Recognition of a charged helical surface on a rhodanese-like protein

A surface that mixes acidic, basic and nonpolar side chains poses a problem of competing demands. A binder must cover the nonpolar parts without stranding nearby charges away from water. The target here is a rhodanese-like domain-containing protein from Gammaproteobacteria, and the binder is an antibody Fv. All structures are computed, and every effect on binding is a judgment drawn from a predicted interface, with nothing measured.

The target sequence is: MSVNWISPAQFSELNLSLKNDILCLDIRSEQEHQLSHIPGSCLVTPHNIAHVRAESLLVYCQSGIRTERLSQTLENLQNKQIYLLEGGLDAWKAKGMKTQG

The starting Fv is: VH: EVQLQESGPSLVKPSQTLSLTCSVTGDSVTRRENSWIRKFPGNKLEYMGYIASLGKTGYHPSLKSRISITRDTSKNQHYLQLSSVTTEDTATYYCANGALVYWGEGTLVTVSA VL: DIVLTQSPATLSVTPGDSVSLSCRASQSVELNLHWYQQKSHESPRLLIKYASWLQSGIPSRFSGSGSGTDFTLSINSVETEDFGMYFCQQDLSFIPTFGGGTKLEIK

Numbering runs sequentially along each chain, and binder residues are marked VH or VL. The site centers on the target's helical stretch from I65 to E75, flanked by W5 on a strand and by loops carrying T45, P46, H47 and E86. In the starting model, VH R31 and VH R32 form salt bridges with E75, VH E33 pairs with R69, and VH S53 hydrogen-bonds to W5 and E68. The light chain covers the P46 loop and approaches R69 through CDR-L3. Each variant is compared with the parent sequence, the best design up to that point.

Substitution of L to S at VL position 31 is predicted to be neutral. The leucine, in CDR-L1, rests against the target's T45 and H47, whereas serine only grazes P46 and H47. Since that packing can be surrendered without apparent cost, it probably contributes little. The parent sequence stays unchanged.

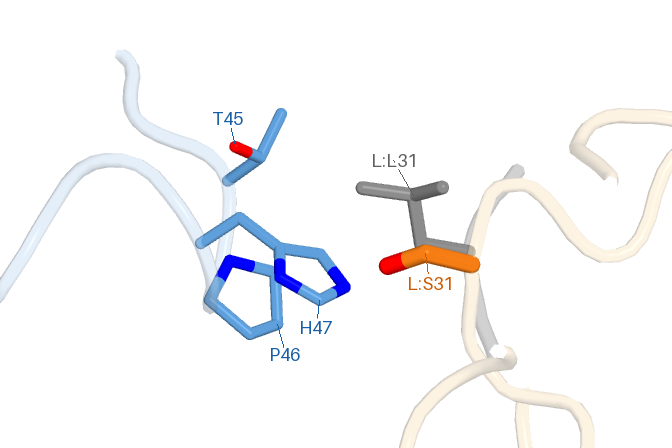
L to S at VL position 31 beside T45, P46 and H47, with the old side chain in gray, the new one in orange and target residues in blue. Here and below, any dashes link polar atoms that lie close in one sampled model; the text follows the consensus of the predictions, so the two can differ.

Changing Y to I at VL position 50 underperforms in silico. This CDR-L2 tyrosine spans the target's P46, L70 and T73 and makes a backbone hydrogen bond with H47. Isoleucine keeps that bond and touches P46 and H47, but no longer reaches the helix. New contacts elsewhere, including a hydrogen bond from VH R32 to S71, do not compensate. The ring's reach from loop to helix seems to matter, and tyrosine is retained.

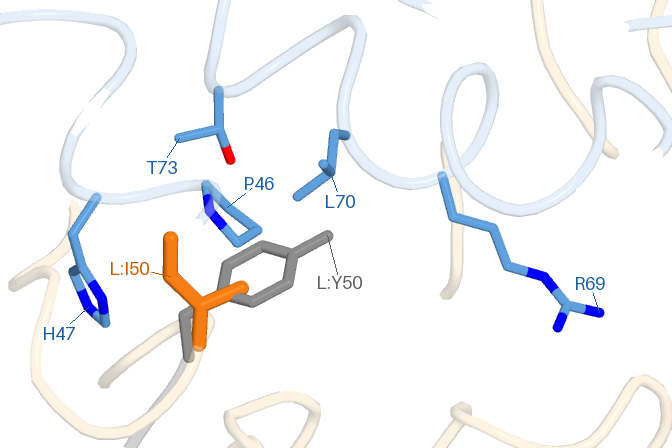
Y to I at VL position 50, with target residues P46, H47, R69, L70 and T73.

The variant with L to E at VH position 54 is strongly disfavored by the calculation. In CDR-H2, leucine lies against the target's W5 and E86, while glutamate finds no lasting contact. A carboxylate is a poor cover for an indole ring and would probably be repelled by E86 and the nearby E68. Leucine stays.

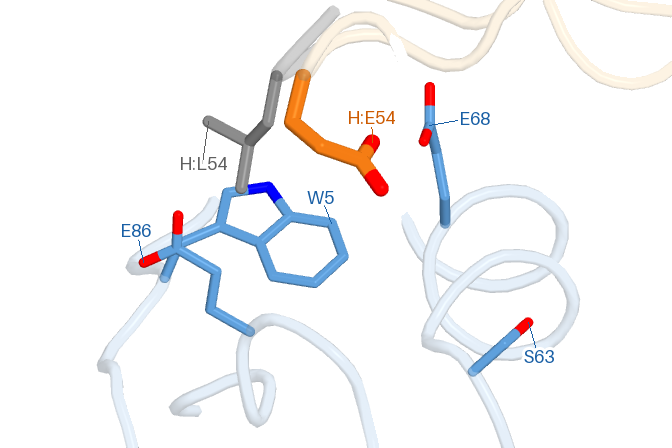
L to E at VH position 54, with target residues W5, S63, E68 and E86.

Combining L to F at VH position 54 with L to I at VL position 92 performs on a par with the parent sequence in silico. Phenylalanine preserves the contact with the target's W5 and exchanges E86 for G64. The VL residue goes from a glancing contact with R66 to a backbone hydrogen bond. Another large nonpolar group thus appears acceptable against W5, although the two effects could offset each other. Neither substitution is kept.

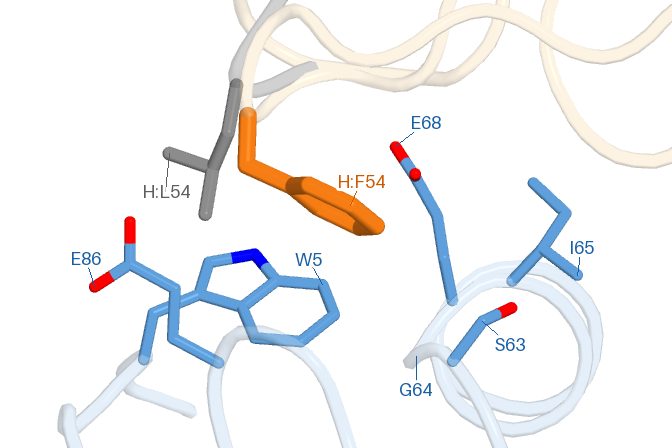
L to F at VH position 54, with target residues W5, S63, G64, I65, E68 and E86.

Replacing S with I at VL position 93 is predicted to be severely deleterious. The serine makes only marginal contact with the target's R69, yet the isoleucine variant yields no reliable model of the complex. So faint a contact does not explain the loss. A bulky, branched side chain may distort CDR-L3, but that is conjecture. Serine remains.

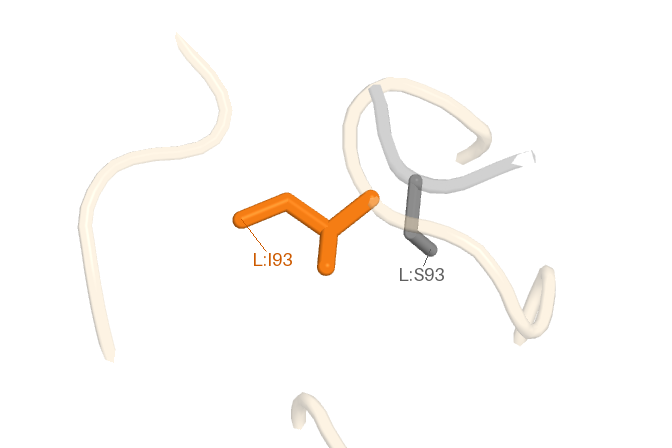
S to I at VL position 93, with no target residue near enough to be drawn.

With Y to D at VL position 50, the Fv underperforms by a wide margin in silico. The tyrosine's contacts with P46, L70 and T73 give way to a complex that cannot be placed with confidence. Aspartate presumably shares isoleucine's lack of reach and adds the cost of putting a charge against a largely nonpolar patch. The variant is discarded.

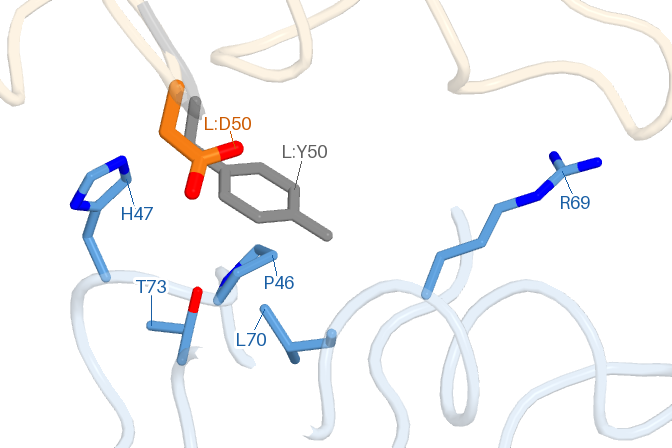
Y to D at VL position 50, with target residues P46, H47, R69, L70 and T73.

Substitution of A to L at VH position 52 is favored by the calculation. Alanine scarcely reaches the target's I65 and E68, and leucine settles against both. VL F94 also gains contact with I65, while VL E30 loses S29. The longer side chain appears to fill spare room beside the helix, where I65 and the methylene groups of E68 offer nonpolar surface. This variant becomes the parent sequence.

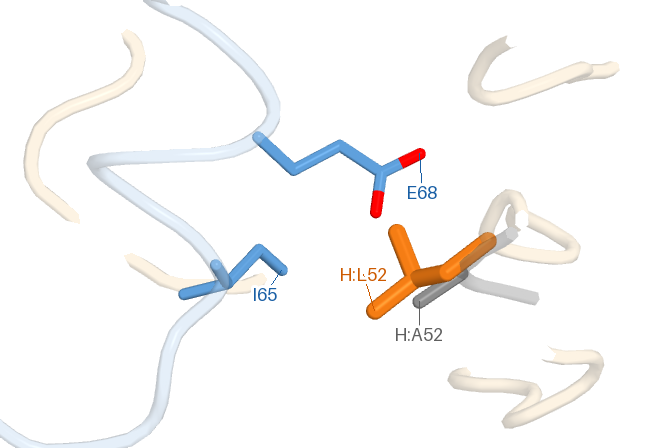
A to L at VH position 52, with target residues I65 and E68.

Going from L to T at VH position 52 is predicted to be deleterious. Threonine only brushes I65 and E68, much as alanine does, and the return of the contact between VL E30 and S29 does not make up for it. A side chain that branches so near the backbone is probably too short here. Leucine is kept.

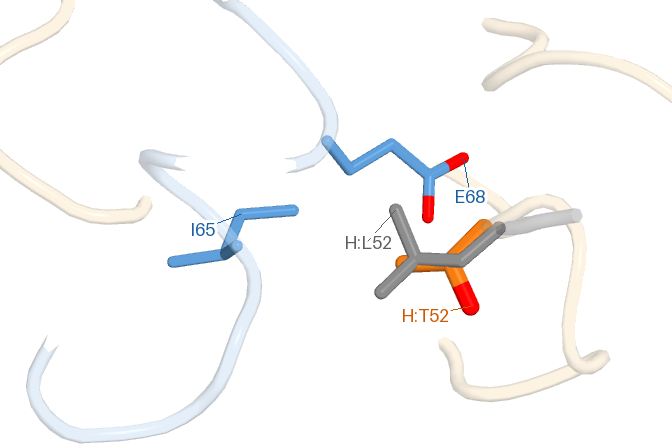
L to T at VH position 52, with target residues I65 and E68.

The calculation strongly disfavors D to Q at VL position 91. Both residues lie against the target's R69, but with glutamine, VL P96 loses R69 and VH Y50 loses I65. Although the aspartate makes no modelled salt bridge, its charge may help accommodate the arginine, and the longer amide may also displace its neighbors. Charge and size cannot be separated here. Aspartate stays.

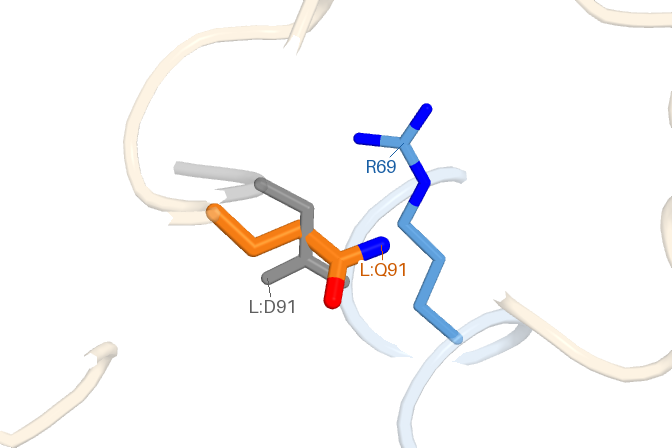
D to Q at VL position 91, with target residue R69.

The variant carrying F to D at VL position 94 outperforms the parent sequence in silico. Aspartate, like phenylalanine, touches the target's I65 and forms a backbone hydrogen bond with R69, so the contacts alone do not account for the gain. Additional negative charge near R69 is a plausible cause. The substitution is carried forward.

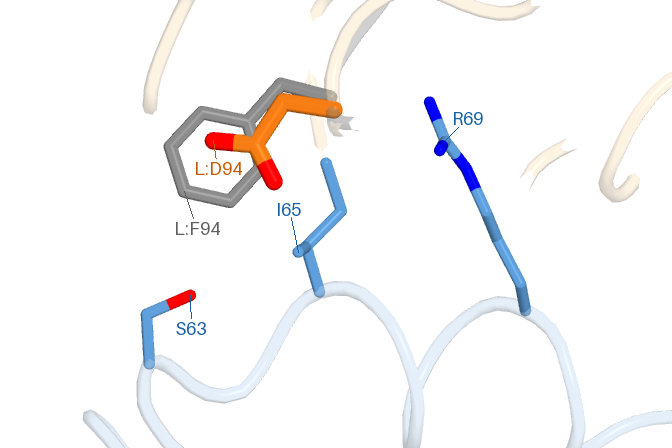
F to D at VL position 94, with target residues S63, I65 and R69.

Together, E to R at VH position 33 and Y to L at VH position 102 are predicted to be highly deleterious. In the parent sequence, the CDR-H1 glutamate forms a salt bridge with the target's R69, while the CDR-H3 tyrosine just skims Q72. The variant has no dependable binding geometry. Setting one arginine against another is the likelier cause, though neither substitution is tested alone. Both are dropped.

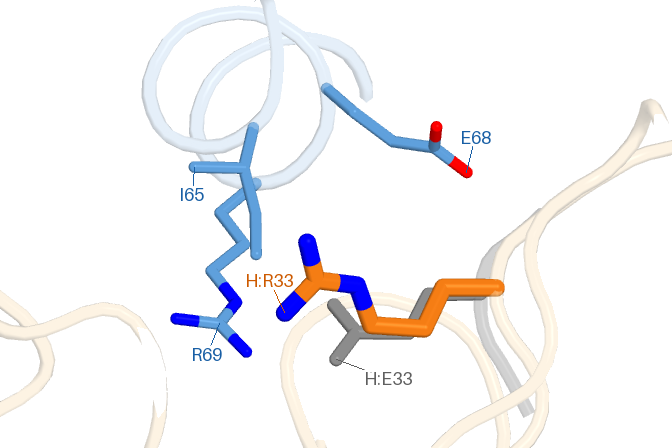
E to R at VH position 33, overlaid on the parent's pose, with target residues I65, E68 and R69.

An exchange of L to N at VH position 52 underperforms in silico. Asparagine stays against the target's E68 and adds a hydrogen bond to it, but gives up I65, as does VL D94. Taken with alanine and threonine, this suggests that covering I65 is worth more than a polar bond to E68. The parent sequence keeps leucine.

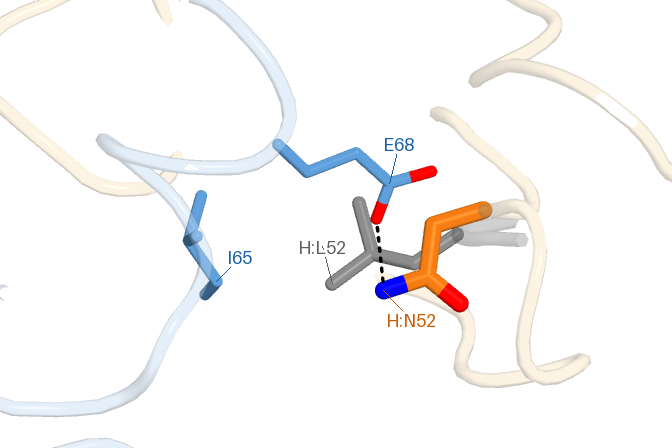
L to N at VH position 52, with target residues I65 and E68.

Pairing Y to S at VH position 102 with L to Y at VL position 31 is predicted to be neutral. The serine loses a faint contact with the target's Q72, and the new tyrosine meets T45 and H47 just as leucine does. Both positions look permissive, in keeping with the earlier serine at VL position 31. Neither change is adopted.

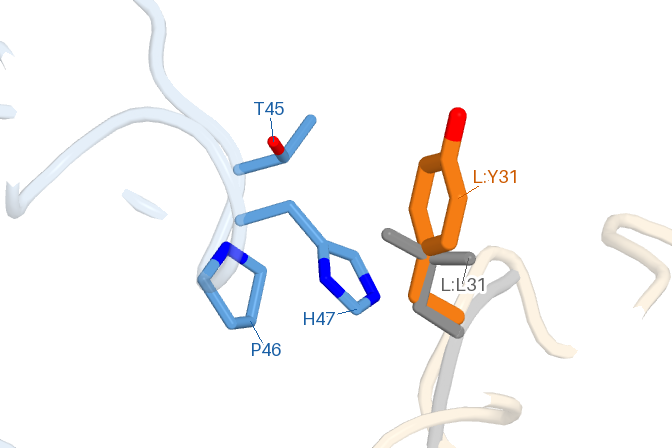
L to Y at VL position 31, with target residues T45, P46 and H47.

The combination of E to D at VH position 33 and L to I at VH position 54 is disfavored by the calculation. The shorter acid loses the salt bridge with the target's R69 and sits near the like charge of E68. Isoleucine makes no sustained contact with W5 or E86. VL D91 gains a backbone hydrogen bond with R69, but VL D94 loses I65. Either substitution could be responsible, and both show how a chemically conservative change can alter reach. The variant is set aside.

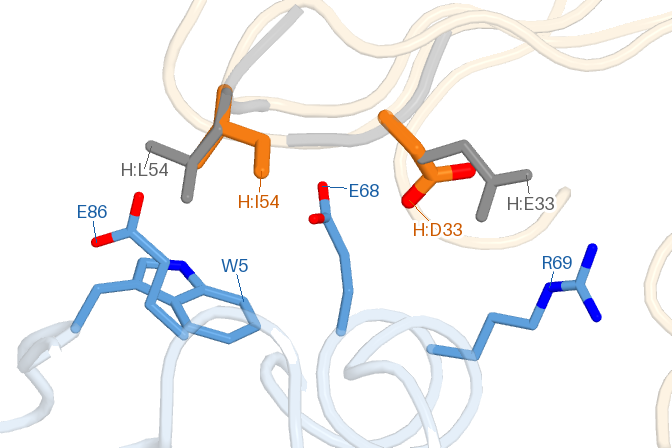
E to D at VH position 33 and L to I at VH position 54, with target residues W5, E68, R69 and E86.

Introducing Y to K at VH position 102 along with W to M at VL position 53 is predicted to be beneficial. Lysine has no persistent target contact, and methionine covers the same P46, H47 and T73 as tryptophan. The neighboring VL Y50 gains a hydrogen bond to the backbone of R69. A slimmer, flexible methionine may let that tyrosine settle differently, but the gain cannot be assigned to either substitution. Both enter the parent sequence.

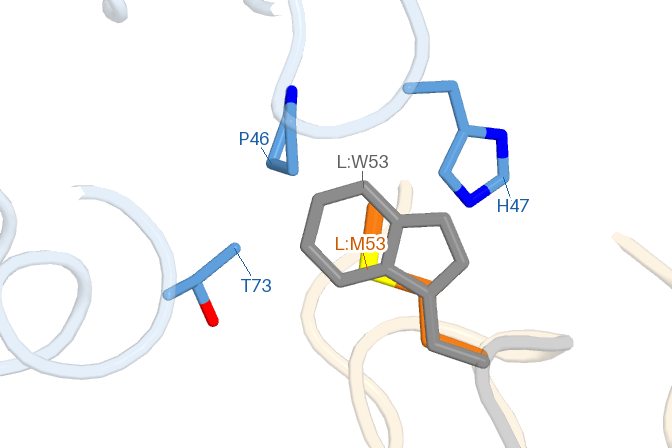
W to M at VL position 53, with target residues P46, H47 and T73.

Substitution of Y to V at VL position 50 underperforms in silico. Valine retains P46 and the backbone hydrogen bond with H47, but forfeits L70 and the bond to the R69 backbone. VL L31 also loses H47, while VL L92 picks up R66. Like isoleucine, valine seems unable to bridge loop and helix, so tyrosine remains.

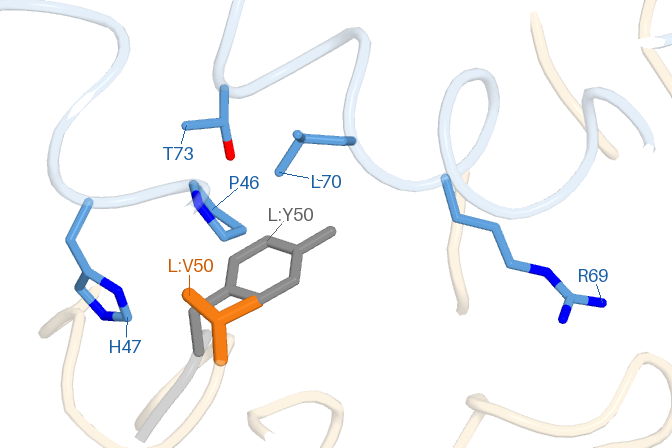
Y to V at VL position 50, with target residues P46, H47, R69, L70 and T73.

The best design overall carries A to L at VH position 52, Y to K at VH position 102, W to M at VL position 53 and F to D at VL position 94. It far outperforms the starting Fv in silico, and its interface is predicted with confidence.

Its sequence is: VH: EVQLQESGPSLVKPSQTLSLTCSVTGDSVTRRENSWIRKFPGNKLEYMGYILSLGKTGYHPSLKSRISITRDTSKNQHYLQLSSVTTEDTATYYCANGALVKWGEGTLVTVSA VL: DIVLTQSPATLSVTPGDSVSLSCRASQSVELNLHWYQQKSHESPRLLIKYASMLQSGIPSRFSGSGSGTDFTLSINSVETEDFGMYFCQQDLSDIPTFGGGTKLEIK

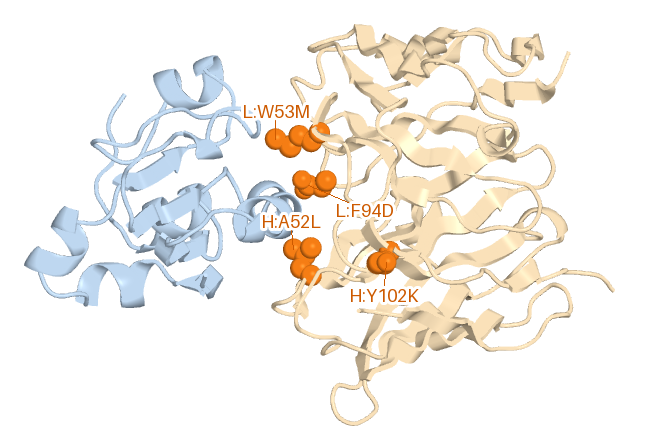
The final complex, with the target in pale blue, the binder in pale orange and side chains that differ from the start as orange spheres.

The predictions favor a binder that surrounds the target's R69 with acidic residues: glutamate at VH position 33 for the salt bridge, and aspartate at VL positions 91 and 94. On either side they favor nonpolar groups with enough reach, namely leucine at VH position 52 against I65, leucine or perhaps phenylalanine at VH position 54 against W5, and tyrosine at VL position 50 between P46 and L70. Methionine suits VL position 53, at least alongside lysine at VH position 102. The salt bridges from VH R31 and VH R32 to E75 and the hydrogen bonds of VH S53 appear in both starting and final models, but their worth is untested.

VL position 31 and VH position 102 appear tolerant of change. The calculations argue against acids at VL position 50 or VH position 54, short or polar replacements for VL Y50 or VH L52, glutamine at VL position 91, isoleucine at VL position 93 and, probably, a positive charge facing R69.